Client: What is the target, and where does the antibody sit?

Consultant: It is subunit B of aspartyl/glutamyl-tRNA(Asn/Gln) amidotransferase, possibly just one domain, from ecological metagenomes. The site spans helices and loops and carries several positive side chains. Every structure and outcome here is a computed prediction, with no assay behind it.

Client: The target sequence is MWSTGKDAEAIVKEKGMVQISDASEITGIIDKVIADNPQSVADFKAGKEKAIGFLVGQIMKQTKGRANPEMVNKLLRERL

The starting antibody Fv is VH: EVQLVESGGGLVQPGGSLRLSCAASGFTISDYWMHWVRQAPGKGLEWVARIDAEVGFTNYADSVKGRFTISADTSKNTAYLQMNSLRAEDTAVYYCARPITSEPGGPLLYWGQGTLVTVSS VL: DIQMTQSPSSLSASVGDRVTITCRASQDVIIFLAWYQQKPGKAPKLLIYSADDLQSGVPSRFSGSGSGTDFTLTISSLQPEDFATYYCQQTFSFTYTFGQGTKVEIK

This is the structural model for those sequences.
């Protein structure tokens, strides 16, 4: 797959070299992580603070570490 | 067995350049962020740089930004640190390290033996 | 960059003592905090990750606590092999800054 076409290679290079700062793109990922991890959400709401670290970790994983972690933490807490 | 072996250290004059290599075995570097950490003689640990070896996203400590370049060659399973405009304060043992998992934000579990860089007139 | 400040810079203790080392981050790092042990001439060894998770093979006398900006490493009963330098590291931001280290010496 990645060995074909210049467009695919350019897209990978562009995404890999750019920090994500667009809140709307990050909030889409945040909502998916919340929906995909109901037990961690329940744990956080029950006072298990470590659960938000897991959720932040999942969001950072899906953004390949390119999302601003301070923004991720802020937006995640707003949406929980 | 995970192993990291650094090489390329040595004596260099201020303003000079040097390239360090980190040969990895026991895992595929394109699955992980690869890091460089340095330690000046008798001093503490200083994080230097990291690279996502799959896509090439990099981050640098302010102390080396613009002078050092981290890179990876996935076909050789090797990470590199190109050090330019070297200064006396860059004298250190340079370690490469791999996080516990492929996820970003992970702690550094596997370390090489280190390679000494001495920047001296 | 997030600054990590360890206290104390050094301490003297006897075998059997309870040792406490603190680490303060200049901003919220949630639980993304690791602790390392380093002995002279060797690479650092991971002890604790995610603030309080004990790495495999690390003795249970080591424990971590804290979240946000204030973190603690505790050695419940110091052993001869625990005389070393300890470092905290935040793994939250894009730059993985270390504390300056705490040297634990024989009293």
């Amino acid at each position: 797959m990645w060995s074909t076409g210049k467009d695919a290679e350019a897209i990978v290079k562009e995404k890999g070299m750019v920090q994500i700062s667009d809140a709307s793109e990050i909030t889409g990922i945040i909502d998916k992580v919340i929906a995909d991890n109901p037990q961690s959400v329940a744990d956080f709401k029950a006072g298990k603070e470590k659960a938000i670290g897991f959720l932040v970790g999942q969001i950072m994983k899906q953004t390949k570490g390119r999302a601003n972690p301070e923004m991720v933490n802020k937006l995640l807490r707003e949406r929980l | 067995e995970v192993q990291l072996v650094e090489s390329g250290g040595g004596l260099v004059q201020p303003g000079g350049s040097l390239r360090l290599s980190c040969a990895a075995s026991g895992f595929t570097i394109s699955d992980y962020w690869m890091h460089w950490v340095r330690q000046a003689p008798g001093k503490g640990l200083e994080w230097v740089a990291r690279i996502d070896a799959e896509v090439g996203f990099t981050n640098y400590a302010d102390s080396v930004k613009g002078r050092f370049t981290i890179s990876a060659d996935t076909s050789k399973n090797t990470a590199y640190l190109q050090m330019n405009s070297l200064r006396a304060e860059d004298t250190a043992v340079y370690y490469c390290a791999r996080p516990i998992t492929s996820e970003p934000g992970g702690p550094l579990l596997y370390w090489g033996q280190g390679t000494l860089v001495t920047v001296s007139s | 960059d997030i600054q990590m400040t360890q206290s104390p810079s050094s301490l003297s203790a006897s075998v059997g003592d309870r040792v406490t080392i603190t680490c303060r981050a200049s901003q919220d790092v949630i639980i993304f905090l690791a602790w390392y042990q380093q002995k002279p001439g060797k690479a650092p060894k991971l002890l604790i990750y995610s603030a309080d998770d004990l790495q495999s093979g690390v003795p249970s006398r080591f424990s971590g606590s804290g979240s946000g900006t204030d973190f603690t490493l505790t050695i419940s009963s110091l052993q001869p092999e625990d005389f070393a330098t300890y470092y905290c590291q935040q793994t939250f931001s894009f730059t993985y800054t270390f504390g300056q280290g705490t040297k634990v010496e024989i009293k």

How do they meet?

Consultant: Numbering runs sequentially along each chain, and residues without a VH or VL label belong to the target. VH covers the stretch from Met60 to Arg66. VL reaches Gln19, the helix running from Lys50 to Val56, and the region around Pro69.

Client: What does the first step, VL Phe92→Ser, do?

Consultant: It ranks lower than the start, which stays the best design so far. The phenylalanine in CDR-L3 rests against Pro69 and Glu70, whereas serine only grazes them. Losing that broad nonpolar surface probably explains the drop.

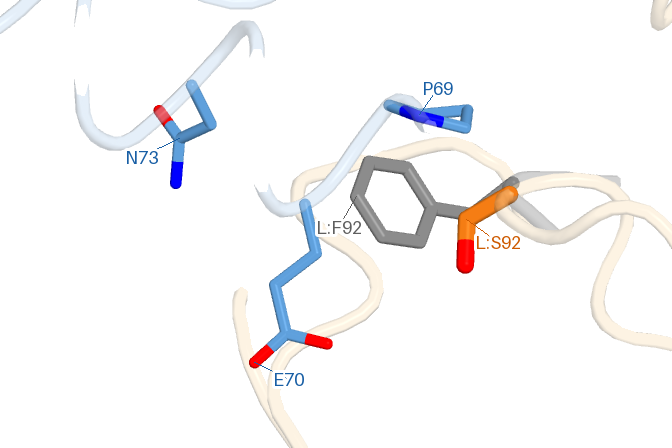
VL Phe92→Ser beside Pro69, Glu70 and Asn73, with the old side chain gray, the new one orange and target residues blue. In every panel, a dashed line is a polar contact in that particular model; the text goes by what most predictions agree on, which may be fewer bonds.

Client: And VH Arg50→Phe with VL Ile30→Asn?

Consultant: The pair is predicted to bind far worse and is dropped. VH Arg50 in CDR-H2 only brushes Gly65, while VL Ile30 in CDR-L1 lies against Val56 and Asn73. The variant has no reliable placement, so its contacts are unknown. Asparagine may suit the greasy Val56 poorly, but either change could be responsible.

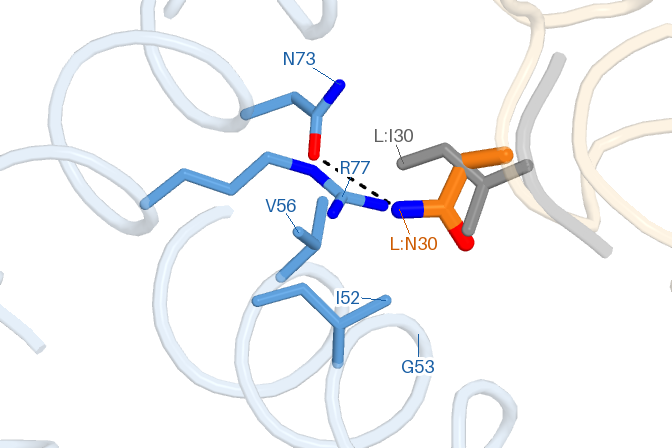
VL Ile30→Asn near Val56 and Asn73.

Client: What about VH Val55→Ile with VH Ser102→Asp?

Consultant: This ranks higher and becomes the best design so far. In CDR-H2, valine makes no lasting contact, but the longer isoleucine reaches Gly16 and Arg66. Position 102 in CDR-H3 has no stable partner before or after. VH Phe57 also gains Gln19, and VL Ile31 loses Lys50. The extra reach is a plausible cause, though aspartate could also suit this positive surface.

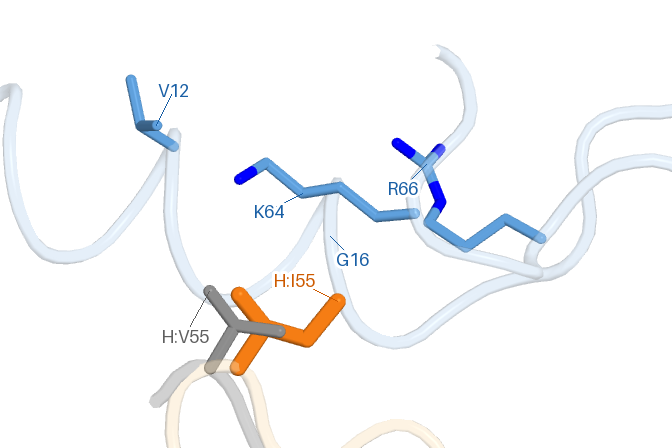
VH Val55→Ile near Gly16, Lys64 and Arg66.

Client: How does VH Phe57→Gln with VH Pro104→Leu compare?

Consultant: It ranks about level, so neither is kept. In CDR-H2, the ring covers Met17, Val18, Gln19 and Arg66; glutamine keeps only Arg66, adding a hydrogen bond to its backbone. In CDR-H3, leucine retains proline's contact with Met60 but trades Lys61 and Gly65 for Pro69. VH Trp33 and VH Glu54 pick up Arg66 while VL loses some packing, so gains and losses may cancel.

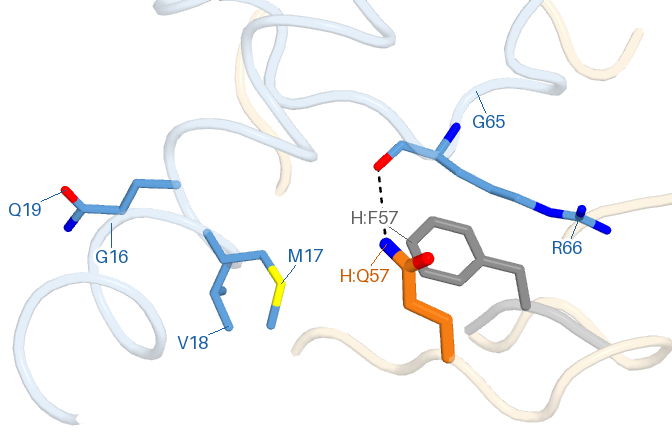
VH Phe57→Gln beside Met17, Val18, Gln19 and Arg66.

Client: What happens with VH Asp52→Trp?

Consultant: The predicted effect is neutral, and aspartate stays. This CDR-H2 residue hardly reaches Lys64, whereas tryptophan leans on it, and VL Ile31 regains Lys50. There seems to be room for a large ring, but the added contact brings no clear benefit.

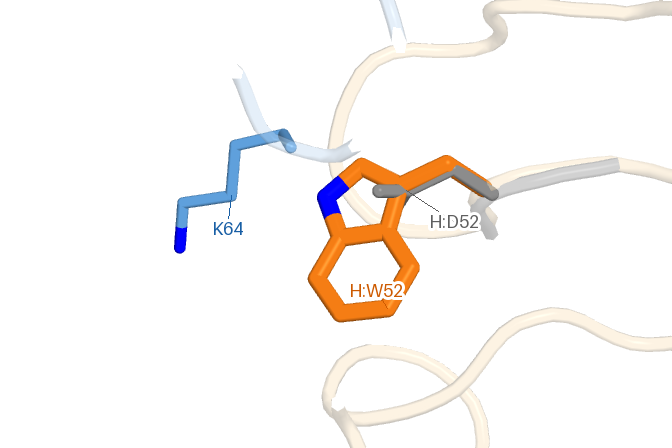
VH Asp52→Trp next to Lys64.

Client: And VH Ile55→Leu with VL Phe92→Glu?

Consultant: That is far inferior by the score, and both are discarded. The original residues pack against Gly16 and Arg66, and Pro69 and Glu70, respectively; the variant cannot be placed with confidence. A negative charge near Glu70 is a likely problem, though this step cannot separate the two changes.

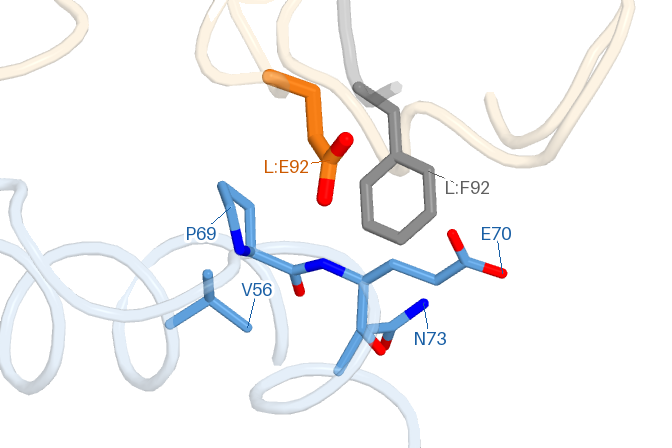
VL Phe92→Glu near Pro69 and Glu70.

Client: What about VL Asp28→Asn with VL Phe92→Asp?

Consultant: It ranks far lower and is not carried forward. VL Asp28 in CDR-L1 only skims Asn73 and Arg77, while VL Phe92 covers Pro69 and Glu70. Again no dependable pose emerges. Swapping the ring for an acid may hurt, as may removing a negative charge near Arg77.

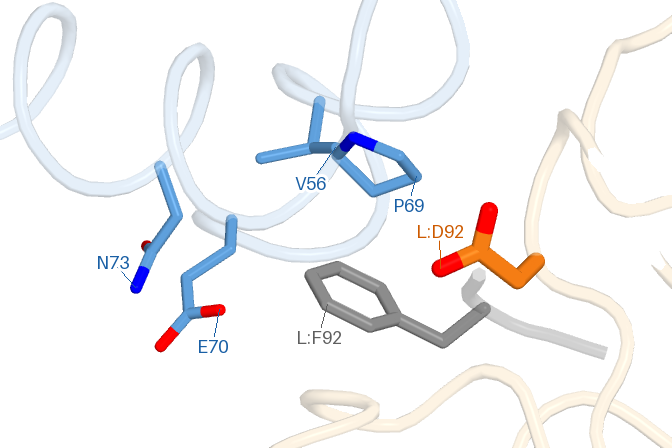
VL Phe92→Asp near Pro69 and Glu70.

Client: How does VH Phe57→His fare?

Consultant: Predicted binding is worse, so phenylalanine remains. Histidine keeps Met17 and Val18 and hydrogen-bonds to the Met17 backbone, but gives up Gln19 and Arg66. The new bond apparently cannot make up for the lost coverage.

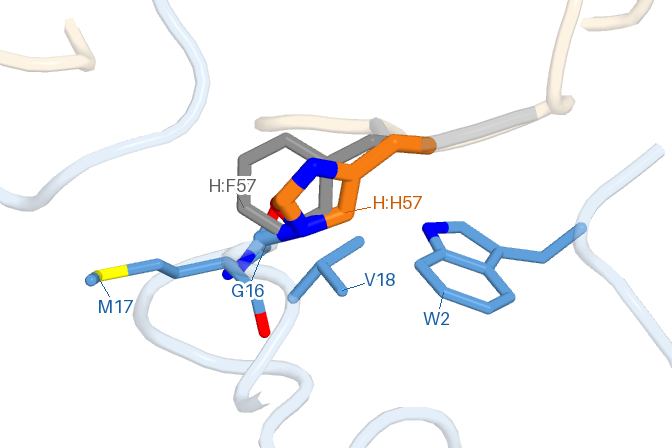
VH Phe57→His near Met17 and Val18, with the old binder laid onto the new pose.

Client: And VL Gln27→Arg with VL Phe94→Asp?

Consultant: The predicted effect is negative, and the pair is left behind. In CDR-L1, arginine turns a hydrogen bond with Glu70 into a salt bridge. In CDR-L3, the phenylalanine lies across Gln19 and the stretch from Arg66 to Pro69, while aspartate offers just a hydrogen bond to Gln19. That lost packing is the likelier cause, although neither change is tested alone.

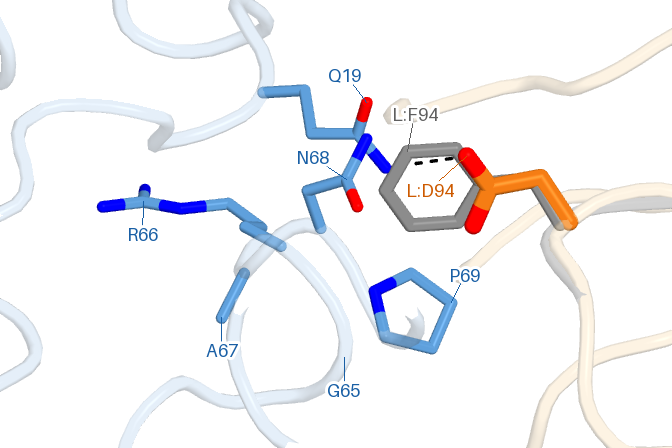
VL Phe94→Asp beside Gln19, Arg66, Ala67, Asn68 and Pro69.

Client: What comes of VL Ile31→Asn with VL Asp53→Gln?

Consultant: It ranks lower, so neither stays. In CDR-L1, isoleucine sits against Gly53, which asparagine scarcely meets. In CDR-L2, neutral glutamine loses aspartate's salt bridge to Lys50. VH Glu54 gains a bridge to Arg66, but packing on Gly65 and Gln19 slips. Both changes loosen contact with one helix, which may explain the decline.

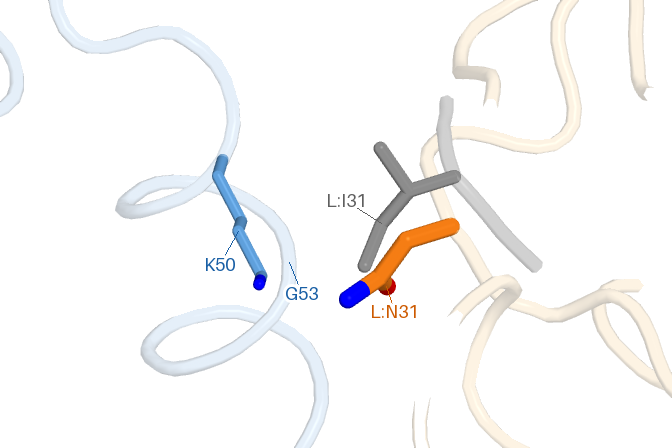
VL Ile31→Asn near Lys50 and Gly53.

Client: What about VH Phe57→Leu?

Consultant: It is roughly equal by the score and is not adopted. Leucine keeps Val18, Gln19 and Arg66, losing only Met17. VH Glu54 bridges to Arg66, while VL Ile30 loses Val56 and VL Phe94 loses Arg66. An aromatic ring seems dispensable here.

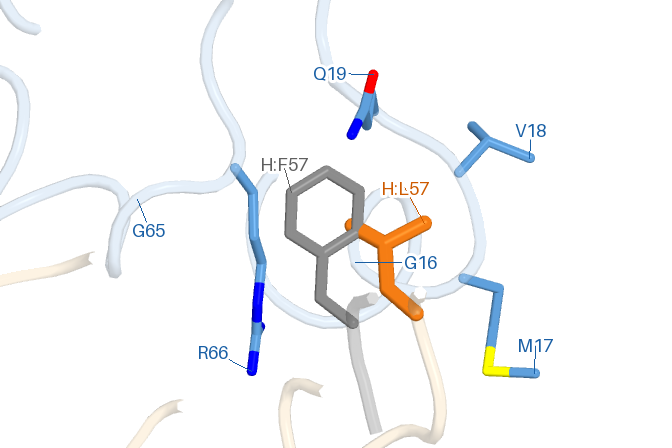
VH Phe57→Leu beside Met17, Val18, Gln19 and Arg66.

Client: And VL Phe92→Glu by itself?

Consultant: It is predicted to bind far worse, so the ring stays. Glutamate still meets Pro69 but loses Glu70, and new bonds from VL Asp28 to Asn73 and Arg77 do not rescue it. This change alone is enough for a large drop, probably combining lost ring packing with repulsion from Glu70.

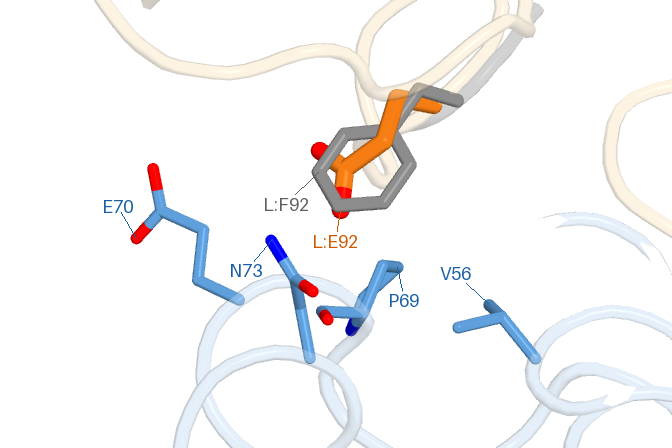
VL Phe92→Glu alone, near Pro69, Glu70 and Asn73.

Client: How about VL Ile30→Phe?

Consultant: It ranks far lower and is set aside. The ring keeps Asn73 but exchanges Val56 for Ile52 and Gly53. Both VH Phe57 and VL Phe94 lose Arg66, which now pairs with VH Glu54. The bulk may disturb the fit, though the contacts do not fully explain so large a fall.

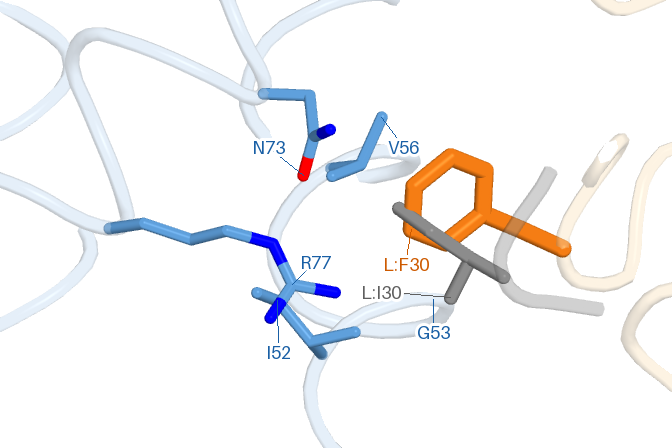
VL Ile30→Phe among Ile52, Gly53, Val56 and Asn73.

Client: What do VH Phe57→Tyr, VL Ile31→Val and VL Tyr96→Trp do together?

Consultant: Their predicted effect is positive, and all three enter the best design so far. Tyrosine keeps Met17, Val18 and Arg66 but not Gln19. Valine touches Lys50 in place of Gly53. Position 96 in CDR-L3 has no consistent contact either way. VH Ile55 loses Arg66, while VH Asp102 gains a salt bridge to Lys61. That bridge may help, but no single change can take the credit.

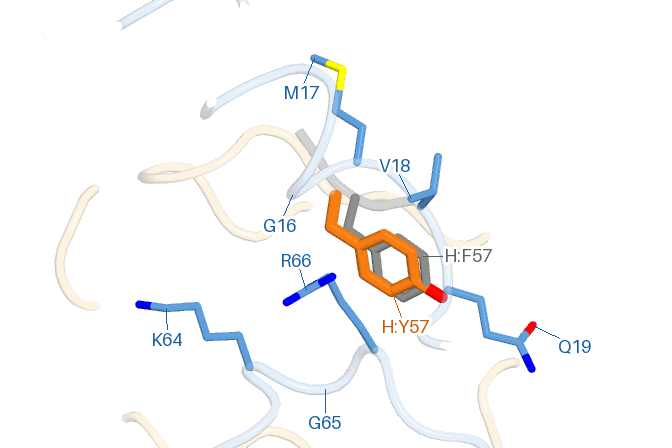
VH Phe57→Tyr beside Met17, Val18, Gln19 and Arg66.

Client: And VH Asp52→Asn?

Consultant: It is superior by the score and becomes the best design so far. Where aspartate hardly reaches Lys64, asparagine hydrogen-bonds to its backbone. VH Trp33 and VH Tyr57 gain Gly65, and VH Ile55 regains Arg66, although VL Ile30 loses Val56. An amide can donate a hydrogen bond, unlike a carboxylate, and may settle CDR-H2 against this loop more precisely than tryptophan's bulk.

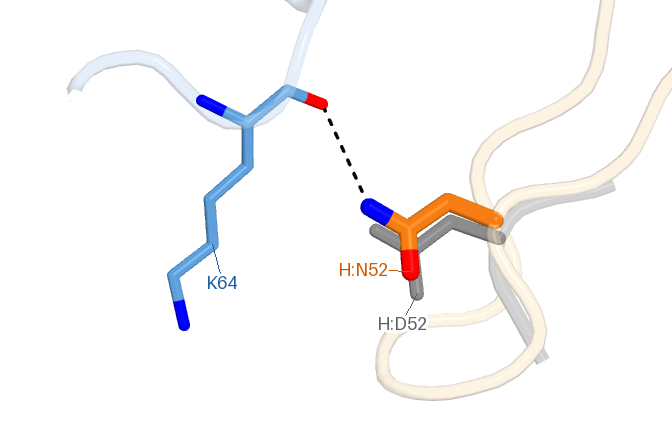
VH Asp52→Asn next to Lys64.

Client: What about VH Arg50→Val, VL Ser50→Asp and VL Ser93→Arg?

Consultant: The trio ranks far lower, and none is kept. Valine loses arginine's faint touch on Gly65. In CDR-L2, aspartate preserves serine's backbone hydrogen bond with Lys50. In CDR-L3, serine merely brushes Pro69, whereas arginine packs against Glu70 and forms a salt bridge. The antibody shifts, gaining some contacts, but VH Asn52 loses its bond to Lys64, and VH Tyr57 leaves Val18 and Gly65. That disruption may be the cost, though its source is unclear.

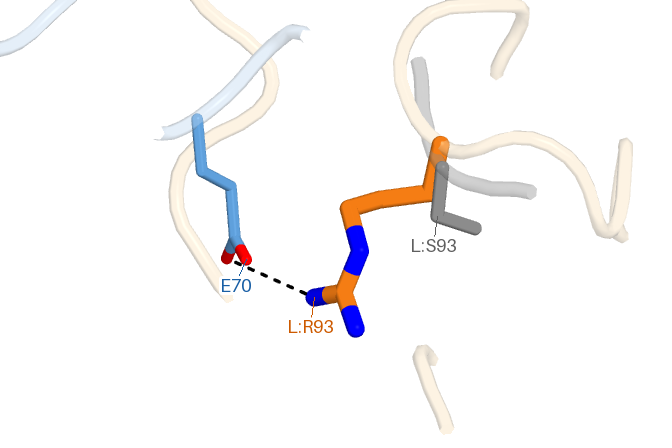
VL Ser93→Arg next to Glu70, with the old binder laid onto the new pose.

Client: Which design is best overall?

Consultant: The one carrying VH Asp52→Asn, Val55→Ile, Phe57→Tyr and Ser102→Asp, plus VL Ile31→Val and Tyr96→Trp. It is predicted to bind far better than the start, with a confidently modelled interface.

Its sequence is VH: EVQLVESGGGLVQPGGSLRLSCAASGFTISDYWMHWVRQAPGKGLEWVARINAEIGYTNYADSVKGRFTISADTSKNTAYLQMNSLRAEDTAVYYCARPITDEPGGPLLYWGQGTLVTVSS VL: DIQMTQSPSSLSASVGDRVTITCRASQDVIVFLAWYQQKPGKAPKLLIYSADDLQSGVPSRFSGSGSGTDFTLTISSLQPEDFATYYCQQTFSFTWTFGQGTKVEIK

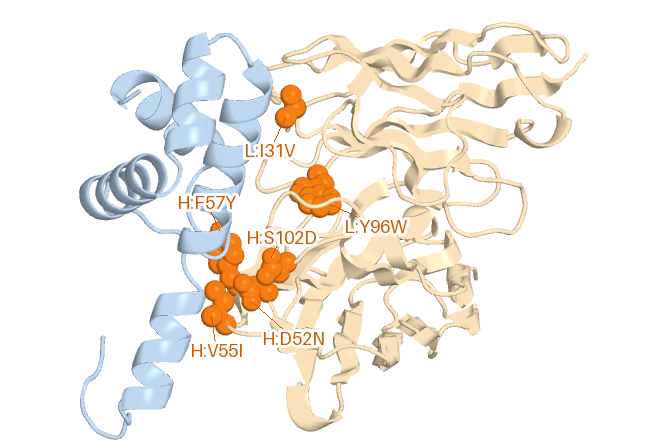
The whole final complex, with the target pale blue, the binder pale orange and side chains that differ from the start as orange spheres.

Client: So what does this target want from a binder?

Consultant: The predictions favor broad nonpolar contact around Pro69, from phenylalanines at VL 92 and, less certainly, VL 94, with isoleucine at VL 30 beside Asn73. Along the loop from Lys64 to Arg66, they favor a backbone-binding amide at VH 52. Nearby, the best design has isoleucine at VH 55 and tyrosine at VH 57, where phenylalanine and leucine rank alike. Acids meet the lysines: VL Asp52 and Asp53 at Lys50, VH Asp102 at Lys61, and VH Glu54 at Lys64, though their individual worth is untested.

The predictions disfavor serine or an acid at VL 92, phenylalanine at VL 30 and histidine at VH 57. Replacing VH Arg50 calls for caution, since both variants that do so rank far lower, albeit with other changes present. Above all, they discourage trading broad packing for a lone hydrogen bond or salt bridge.